The starting design is a 73-residue helical minibinder, modelled with its second and third helices against a largely acidic face of a bacterial NUDIX hydrolase.

Target sequence: MVVRRGHQVLIIQRAKGLQGGGYWAPPSGKVELGETQPDAVIREVAEETGLVVQPLRKVWECVSASGAFALHWWLTEYLRGALTPDPREVSAAAWMSAEEFAALAPIFDGDLEFFRDVFPRL

Starting design: MHLPLDEDLFRNAIKEIPREPIAEAAKRYRRVRDYFVRVRMYLSDENAAKALSLQRTVRAIYRAKRAAYEAAQ

This is the structural model for those sequences.
Amino acid sequence: MVVRRGHQVLIIQRAKGLQGGGYWAPPSGKVELGETQPDAVIREVAEETGLVVQPLRKVWECVSASGAFALHWWLTEYLRGALTPDPREVSAAAWMSAEEFAALAPIFDGDLEFFRDVFPRL
Amino acid sequence: MHLPLDEDLFRNAIKEIPREPIAEAAKRYRRVRDYFVRVRMYLSDENAAKALSLQRTVRAIYRAKRAAYEAAQ
């Protein structure tokens, strides 16, 4: 999911015990049984970071780096709240520009592709 | 105008999920999860923070129970 606040996007650092631990990325998570994709966005952003958000629309799909999952990208608007990261899910959270994100390491190539090719058209 | 928070929904889940079969725990977790998502944007800042803390707790309890169940299969 891509959570937008003005010109900034929400980026988290994945907790070390998780797949891709230490990587900087937009928030993400699995849709649970009986849950819609937009409801999963609201839940995952809240649980990982504490923010209140409004999902707007699906804007992209890709396949995870492992090939195991279809990734659905939702354009999401920040509504309110301060960052209160859950260390079980994330080790850090910050607002930054897409350019600032692209300069971080390590990051996933698929996320870089999104912010290069898709995000500017939004 | 802010909605009131049903704290008992969360507190009952915290109490009951460890004590019930995995199928019932999953239903209770989903009920709490769906409530949390539905009301969160309409809560006061104080109640939103409380709801988040409770939701994180319920999710952690349920995920631990689910993991223990799967390890035993």
């Amino acid at each position: 999911m891509v959570v937008r606040r003005g010109h900034q996007v929400l980026i988290i650092q994945r907790a070390k015990g998780l797949q891709g631990g230490g990587y900087w990325a937009p928030p993400s998570g699995k849709v649970e049984l009986g849950e819609t994709q937009p409801d999963a966005v609201i839940r995952e952003v809240a649980e990982e970071t504490g923010l209140v958000v409004q999902p707007l629309r699906k804007v992209w799909e890709c396949v995870s780096a492992s090939g195991a999952f279809a990734l659905h990208w939702w354009l999401t608007e920040y509504l309110r709240g301060a960052l209160t990261p859950d260390p079980r899910e994330v080790s850090a959270a910050a607002w930054m520009s897409a350019e600032e994100f692209a300069a971080l390491a390590p990051i996933f190539d698929g996320d870089l592709e999104f912010f290069r090719d898709v995000f500017p058209r939004l | 105008m802010h909605l009131p928070l049903d704290e008992d929904l969360f507190r009952n889940a915290i109490k009951e999920i460890p004590r019930e079969p995995i199928a019932e725990a999953a239903k209770r977790y989903r009920r709490v999860r769906d409530y949390f998502v539905r009301v969160r944007m309409y809560l006061s800042d104080e109640n939103a923070a409380k709801a988040l803390s409770l939701q994180r707790t319920v999710r952690a309890i349920y995920r631990a129970k689910r993991a223990a169940y799967e390890a035993a299969q």

The binder's second helix runs from the target's Glu32 loop, across the helix bearing Asp39 to Glu47, toward target Arg80. Its third helix presents arginines to target carboxylates, including Glu47, Asp86 and Glu89. However plausible they look, all structures and binding effects here are computed, not measured. Each variant makes one substitution in the current lead, initially the starting design.

## Position 59: glutamate

The first variant has glutamate in place of Arg59, a third-helix residue that forms salt bridges with target Glu44, Glu47 and Glu89, close to target Arg43. The calculation strongly disfavors it, and the starting design stays. No reliable binding pose emerges, so new contacts cannot be assigned. The likely cause is that a negative charge among these glutamates turns attraction into repulsion.

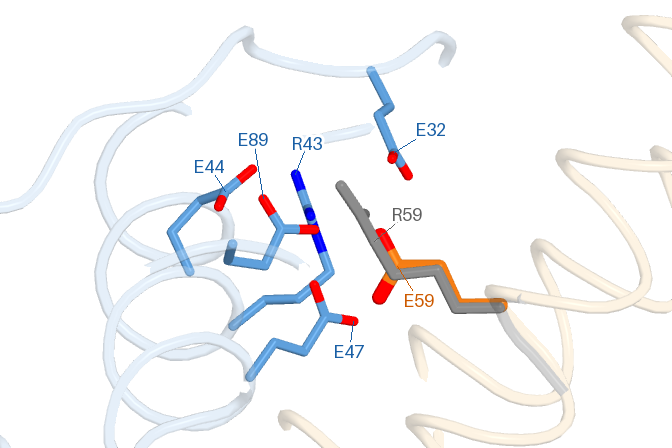
Glutamate (new, orange) in place of Arg59 (old, gray), overlaid on the earlier pose, with target Glu32, Arg43, Glu44, Glu47 and Glu89 in blue. Dashes in these pictures mark polar contacts in a single prediction; only those that persist from model to model count as bonds in the text.

## Position 40: leucine

Next comes leucine in place of Arg40, which reaches from the second helix to target Ala46 and hydrogen-bonds to the target backbone at Gly50 and Leu51. This is expected to enhance affinity greatly, and the variant becomes the current lead. Leu40 rests against target Val52, and the backbones of binder Leu40 and Leu43 gain hydrogen bonds to target Arg80, although binder Arg59 loses its bridge to target Glu44. A hydrophobic side chain probably suits this patch better and lets the neighboring backbone settle.

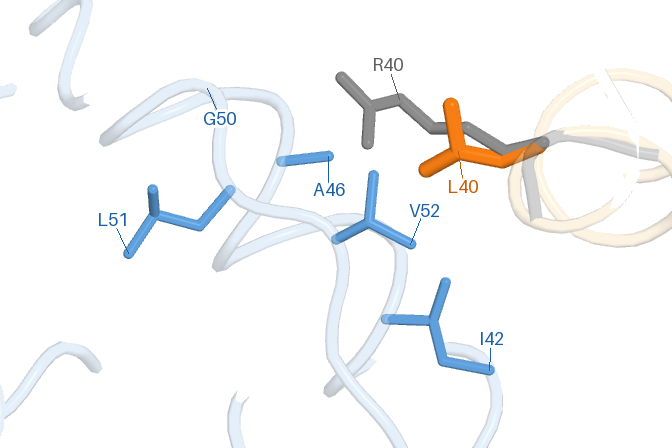
Leucine in place of Arg40, with target Ile42, Ala46, Gly50, Leu51 and Val52.

## Position 36: methionine

Methionine in place of Phe36 removes a second-helix ring that lies against target Ala46. Affinity is expected to fall, so phenylalanine stays. The methionine contacts target Arg43 instead, and binder Arg56 loses its salt bridge to target Asp86. A flexible chain may seat the binder less well than the rigid ring.

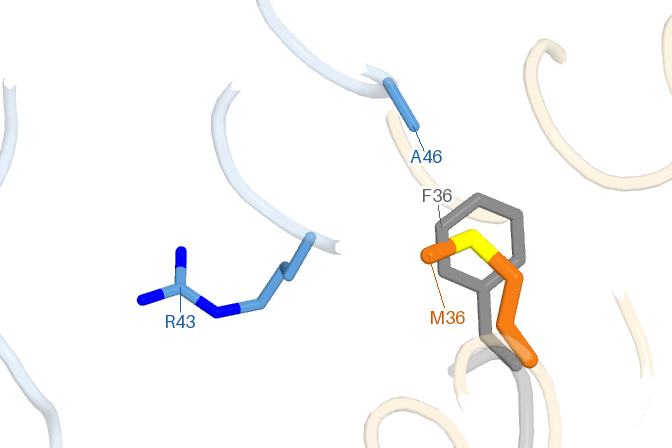
Methionine in place of Phe36, with target Arg43 and Ala46.

## Position 41: isoleucine

This variant puts isoleucine in place of Met41, near the end of the second helix, where the side chain touches target Leu79 and the backbone hydrogen-bonds to target Arg80. Predicted affinity is essentially unchanged, and the current lead stands. Isoleucine preserves both interactions, suggesting that either hydrophobic shape is adequate.

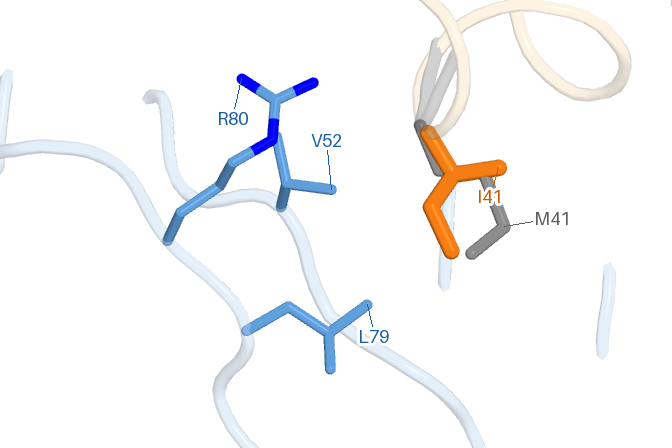
Isoleucine in place of Met41, with target Val52, Leu79 and Arg80.

## Position 52: threonine

On the third helix, threonine goes in place of Leu52, which sits against target Ala46 and Gly50. The calculation favors the substitution, and it joins Leu40 in the current lead. Thr52 only grazes those residues, while binder Arg56 gains contact with target Glu47. The smaller side chain may let the helix fit better nearby, since its own contacts do not explain the gain.

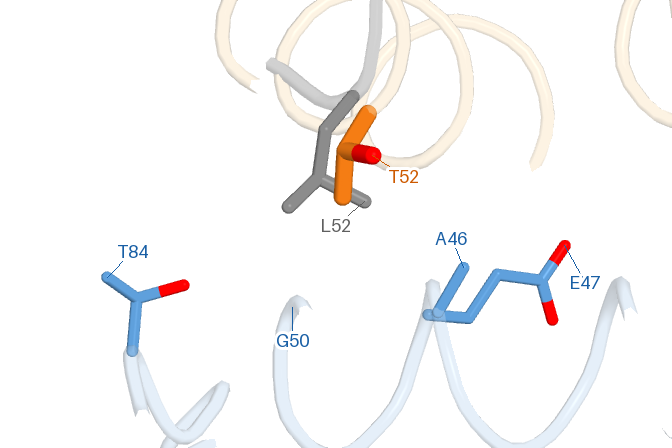
Threonine in place of Leu52, with target Ala46, Glu47, Gly50 and Thr84.

## Position 41: arginine

Arginine in place of Met41 brings a charge to the residue that touches target Leu79 and bonds through its backbone to target Arg80. The calculation shows no clear preference, so methionine remains. Arginine trades the Leu79 contact for a hydrogen bond to target Gln54 and keeps the backbone bond. That bond, shared by all the residues tried here, may matter more than the side chain.

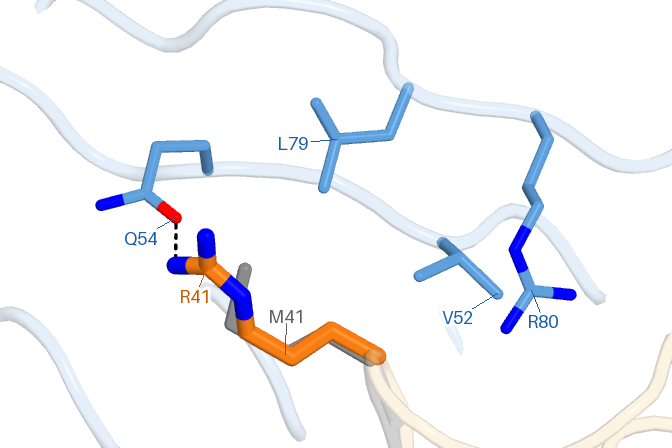
Arginine in place of Met41, with target Val52, Gln54, Leu79 and Arg80.

## Position 42: phenylalanine

Phenylalanine in place of Tyr42 removes a hydroxyl at the end of the second helix, where the residue scarcely reaches target Arg80. Affinity is expected to stay about the same, and the substitution is not kept. Phenylalanine is just as peripheral, so the hydroxyl appears to add little to the interface.

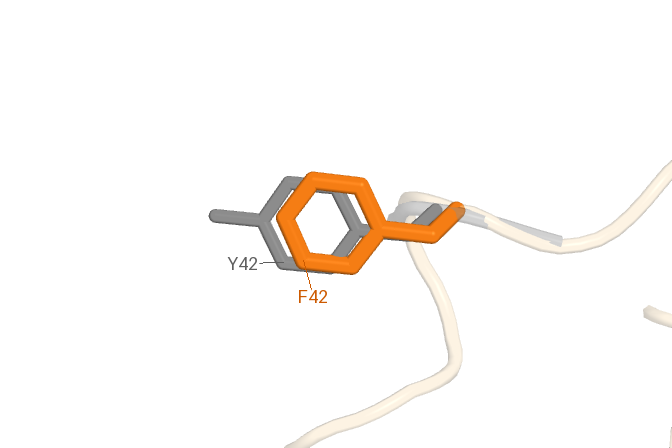
Phenylalanine in place of Tyr42, with no target residue near enough to draw.

## Position 29: arginine

The next substitution is arginine in place of Tyr29, a second-helix residue that lies against target Glu32 and hydrogen-bonds to it. A large loss of affinity is predicted, and tyrosine is retained. The variant cannot be placed on the target with confidence. Although a positive charge might seem suited to a glutamate, the ring's shape and the placement of its hydroxyl probably matter more.

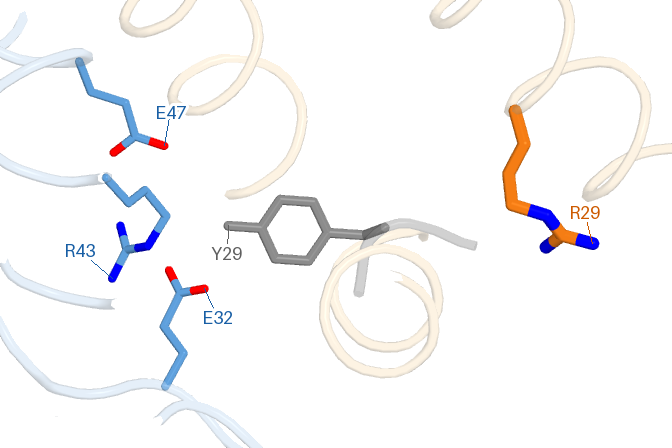
Arginine in place of Tyr29, overlaid on the earlier pose, with target Glu32, Arg43 and Glu47.

## Position 56: tyrosine

Here tyrosine stands in place of Arg56 on the third helix. The arginine contacts target Glu47, forms a salt bridge with target Asp86, and hydrogen-bonds to the target backbone at Glu47 and Thr84. The variant is heavily disfavored by the calculation and is set aside. Tyrosine touches target Glu47, Arg88 and Glu89, hydrogen-bonding to the last, while binder Arg59 loses a bridge it makes to target Glu32 in the current lead. New contacts from binder Arg33, Phe36 and Thr52 apparently cannot make up for the lost charge pairing and backbone bonds.

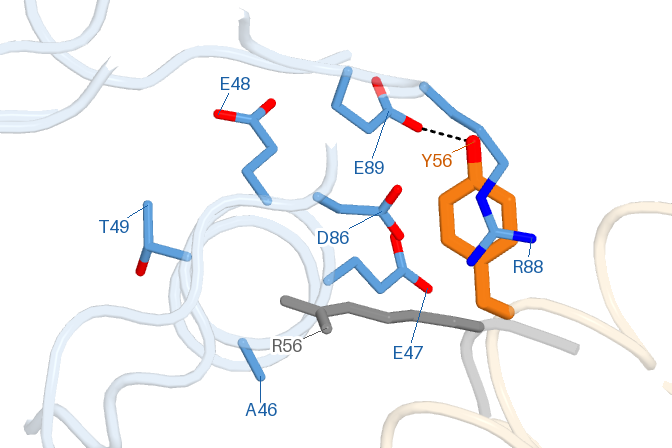
Tyrosine in place of Arg56, with target residues including Glu47, Asp86, Arg88 and Glu89.

## Position 33: isoleucine

Isoleucine in place of Arg33 alters a second-helix residue that lies along target Glu32, Glu35 and Arg43, pairs with the charge of Glu32, and hydrogen-bonds to the backbone of target Leu33. This is expected to reduce affinity sharply, so arginine stays. The calculation finds no dependable pose. A short nonpolar side chain can supply neither the salt bridge nor the hydrogen bond, which probably anchor the binder to this loop.

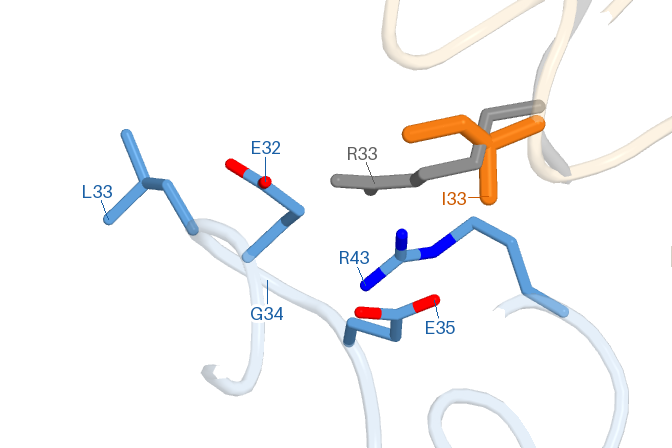
Isoleucine in place of Arg33, with target Glu32, Leu33, Gly34, Glu35 and Arg43.

## Position 37: asparagine

One helical turn along, asparagine goes in place of Val37, which nestles among target Asp39, Ile42 and Arg43. The calculation disfavors this variant, and it is dropped. Asparagine still touches Asp39 and hydrogen-bonds to target Glu35, but leaves Ile42 and Arg43. Despite added contacts from binder Phe36 and Thr52, the site seems better served by valine's nonpolar packing.

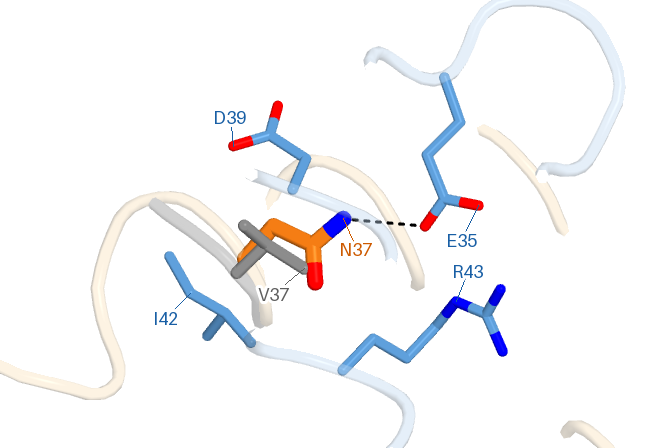
Asparagine in place of Val37, with target Glu35, Asp39, Ile42 and Arg43.

## Position 36: arginine

With arginine in place of Phe36, a charged chain replaces the ring over target Ala46. Predicted affinity drops steeply, and the current lead is unchanged. The arginine bridges to target Glu47 and hydrogen-bonds to the backbone of target Arg43, and binder Arg63 pairs with target Glu89. However, binder Gln55 loses its hold on Glu47, and binder Arg56 no longer packs against that glutamate. The newcomer may compete for a residue that is already engaged, and like methionine it gives up the Ala46 contact.

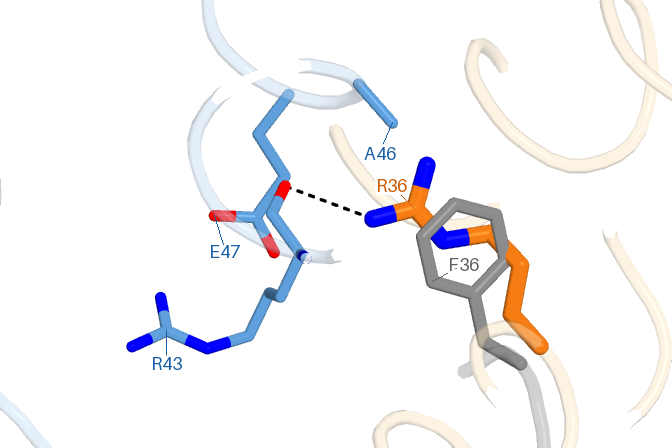
Arginine in place of Phe36, with target Arg43, Ala46 and Glu47.

## Position 43: arginine

In the loop between the binder's second and third helices, this variant has arginine in place of Leu43, whose backbone hydrogen-bonds to target Arg80. It is expected to reduce affinity and is not carried forward. The new residue hardly meets Arg80, and the backbone bonds from both it and binder Met41 disappear. Binder Val37 also loses contact with target Arg43, though binder Phe36 and Leu40 gain packing. Repulsion from Arg80 may be shifting the loop.

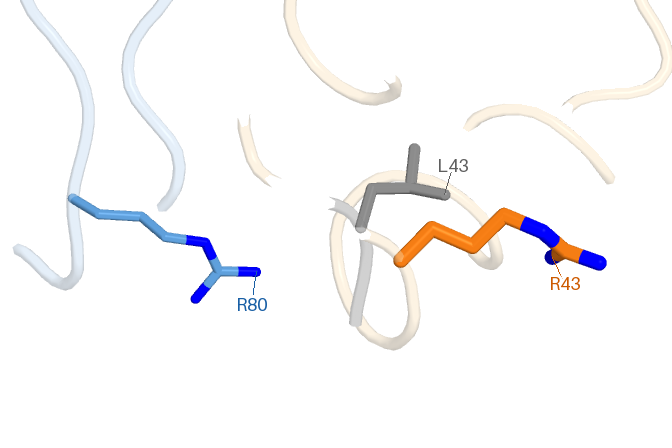
Arginine in place of binder Leu43, with target Arg80.

## Position 40: alanine

Alanine in place of Leu40 shortens the residue that rests on target Val52 and bonds through its backbone to target Arg80. The calculation strongly disfavors the change, so leucine is kept. The backbone bond survives, but the Val52 contact is gone. Leucine's advantage over the original arginine therefore seems to depend on hydrophobic bulk, beyond simply removing a charge.

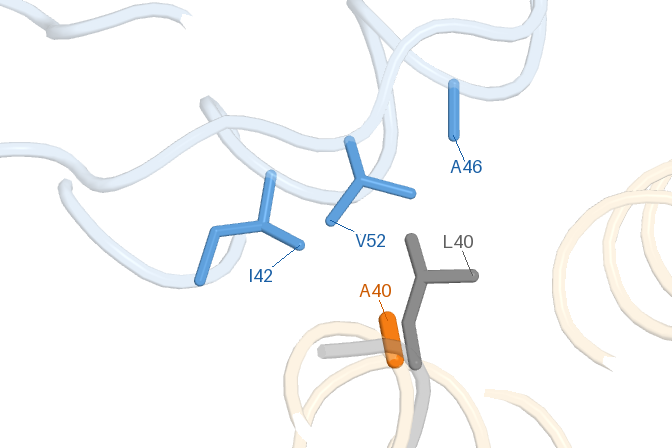
Alanine in place of Leu40, with target Ile42, Ala46 and Val52.

## Position 60: asparagine

Asparagine in place of Ala60 lengthens a third-helix residue that only brushes target Arg88. The substitution is expected to enhance affinity and enters the current lead alongside Leu40 and Thr52. Asn60 now lies against Arg88, and binder Arg63 gains a salt bridge to target Glu89 as binder Arg59 loses its bridge to target Glu32. The benefit may come from the longer reach, the rearranged charge pairs, or both.

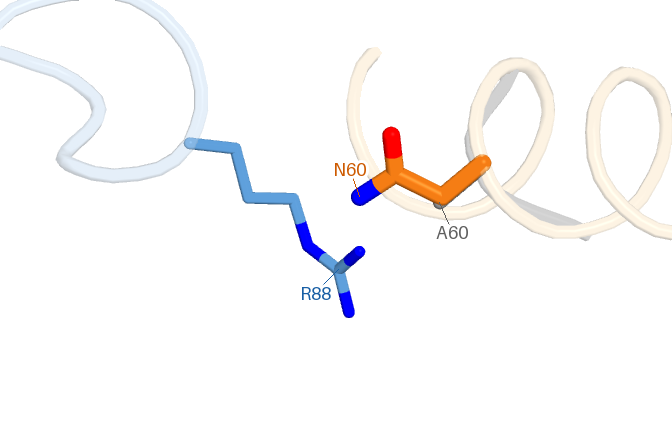
Asparagine in place of Ala60, with target Arg88.

## Position 61: threonine

This variant carries threonine in place of Ile61, a third-helix residue with no consistent contact with the target. The calculation is about neutral, and isoleucine stays. Threonine makes no lasting contact either, which probably explains the indifference.

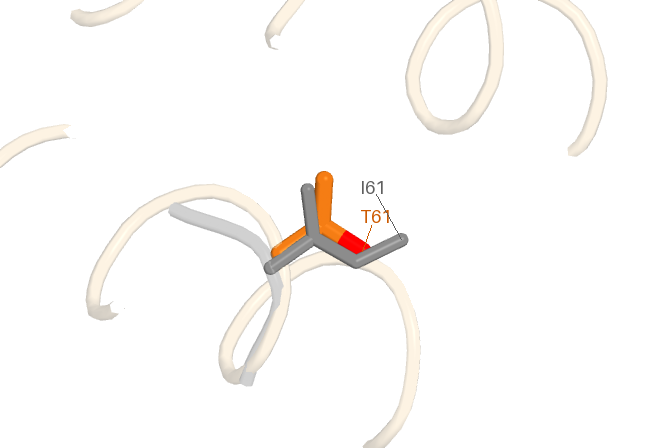
Threonine in place of Ile61, with no target residue close enough to show.

## The final design

The best design combines leucine in place of Arg40, threonine in place of Leu52 and asparagine in place of Ala60. Its interface is modelled with confidence, and its predicted affinity is far better than that of the starting design.

Final sequence: MHLPLDEDLFRNAIKEIPREPIAEAAKRYRRVRDYFVRVLMYLSDENAAKATSLQRTVRNIYRAKRAAYEAAQ

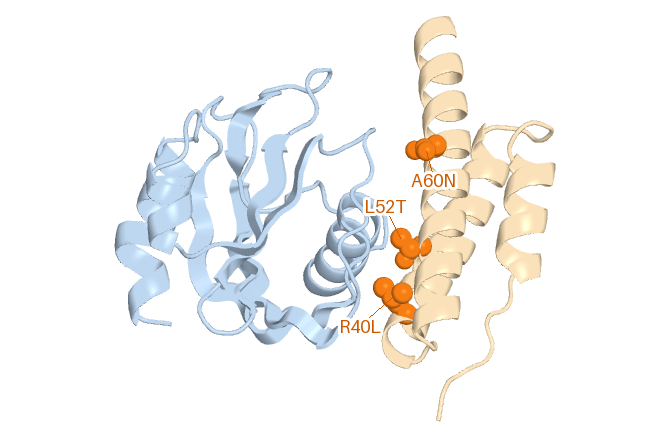
The final complex, with the target pale blue, the binder pale orange and the side chains that differ from the start as orange spheres.

## What this target wants from a binder

The predictions favor precisely placed arginines against the acidic surface: binder Arg33 at target Glu32, Arg56 at target Asp86 and the nearby backbone, and Arg59 at target Glu47 and Glu89. They also favor aromatic rings at binder positions 29 and 36, over target Glu32 and Ala46, a compact nonpolar residue at 37, and a leucine-sized hydrophobic residue at 40 to reach target Val52.

Target Arg80 is held by the backbone of binder residues 40, 41 and 43 and by a salt bridge from binder Asp45. On the third helix, the calculation prefers the smaller threonine to leucine at 52, and asparagine to alanine at 60, beside target Arg88. Binder positions 41, 42 and 61 tolerate the substitutions tried.

The predictions argue against replacing the anchoring arginines, making position 37 polar or shrinking position 40. They also discourage adding positive charge merely because the target face is acidic: arginine is disfavored at binder positions 29, 36 and 43, and fares far worse than leucine at 40.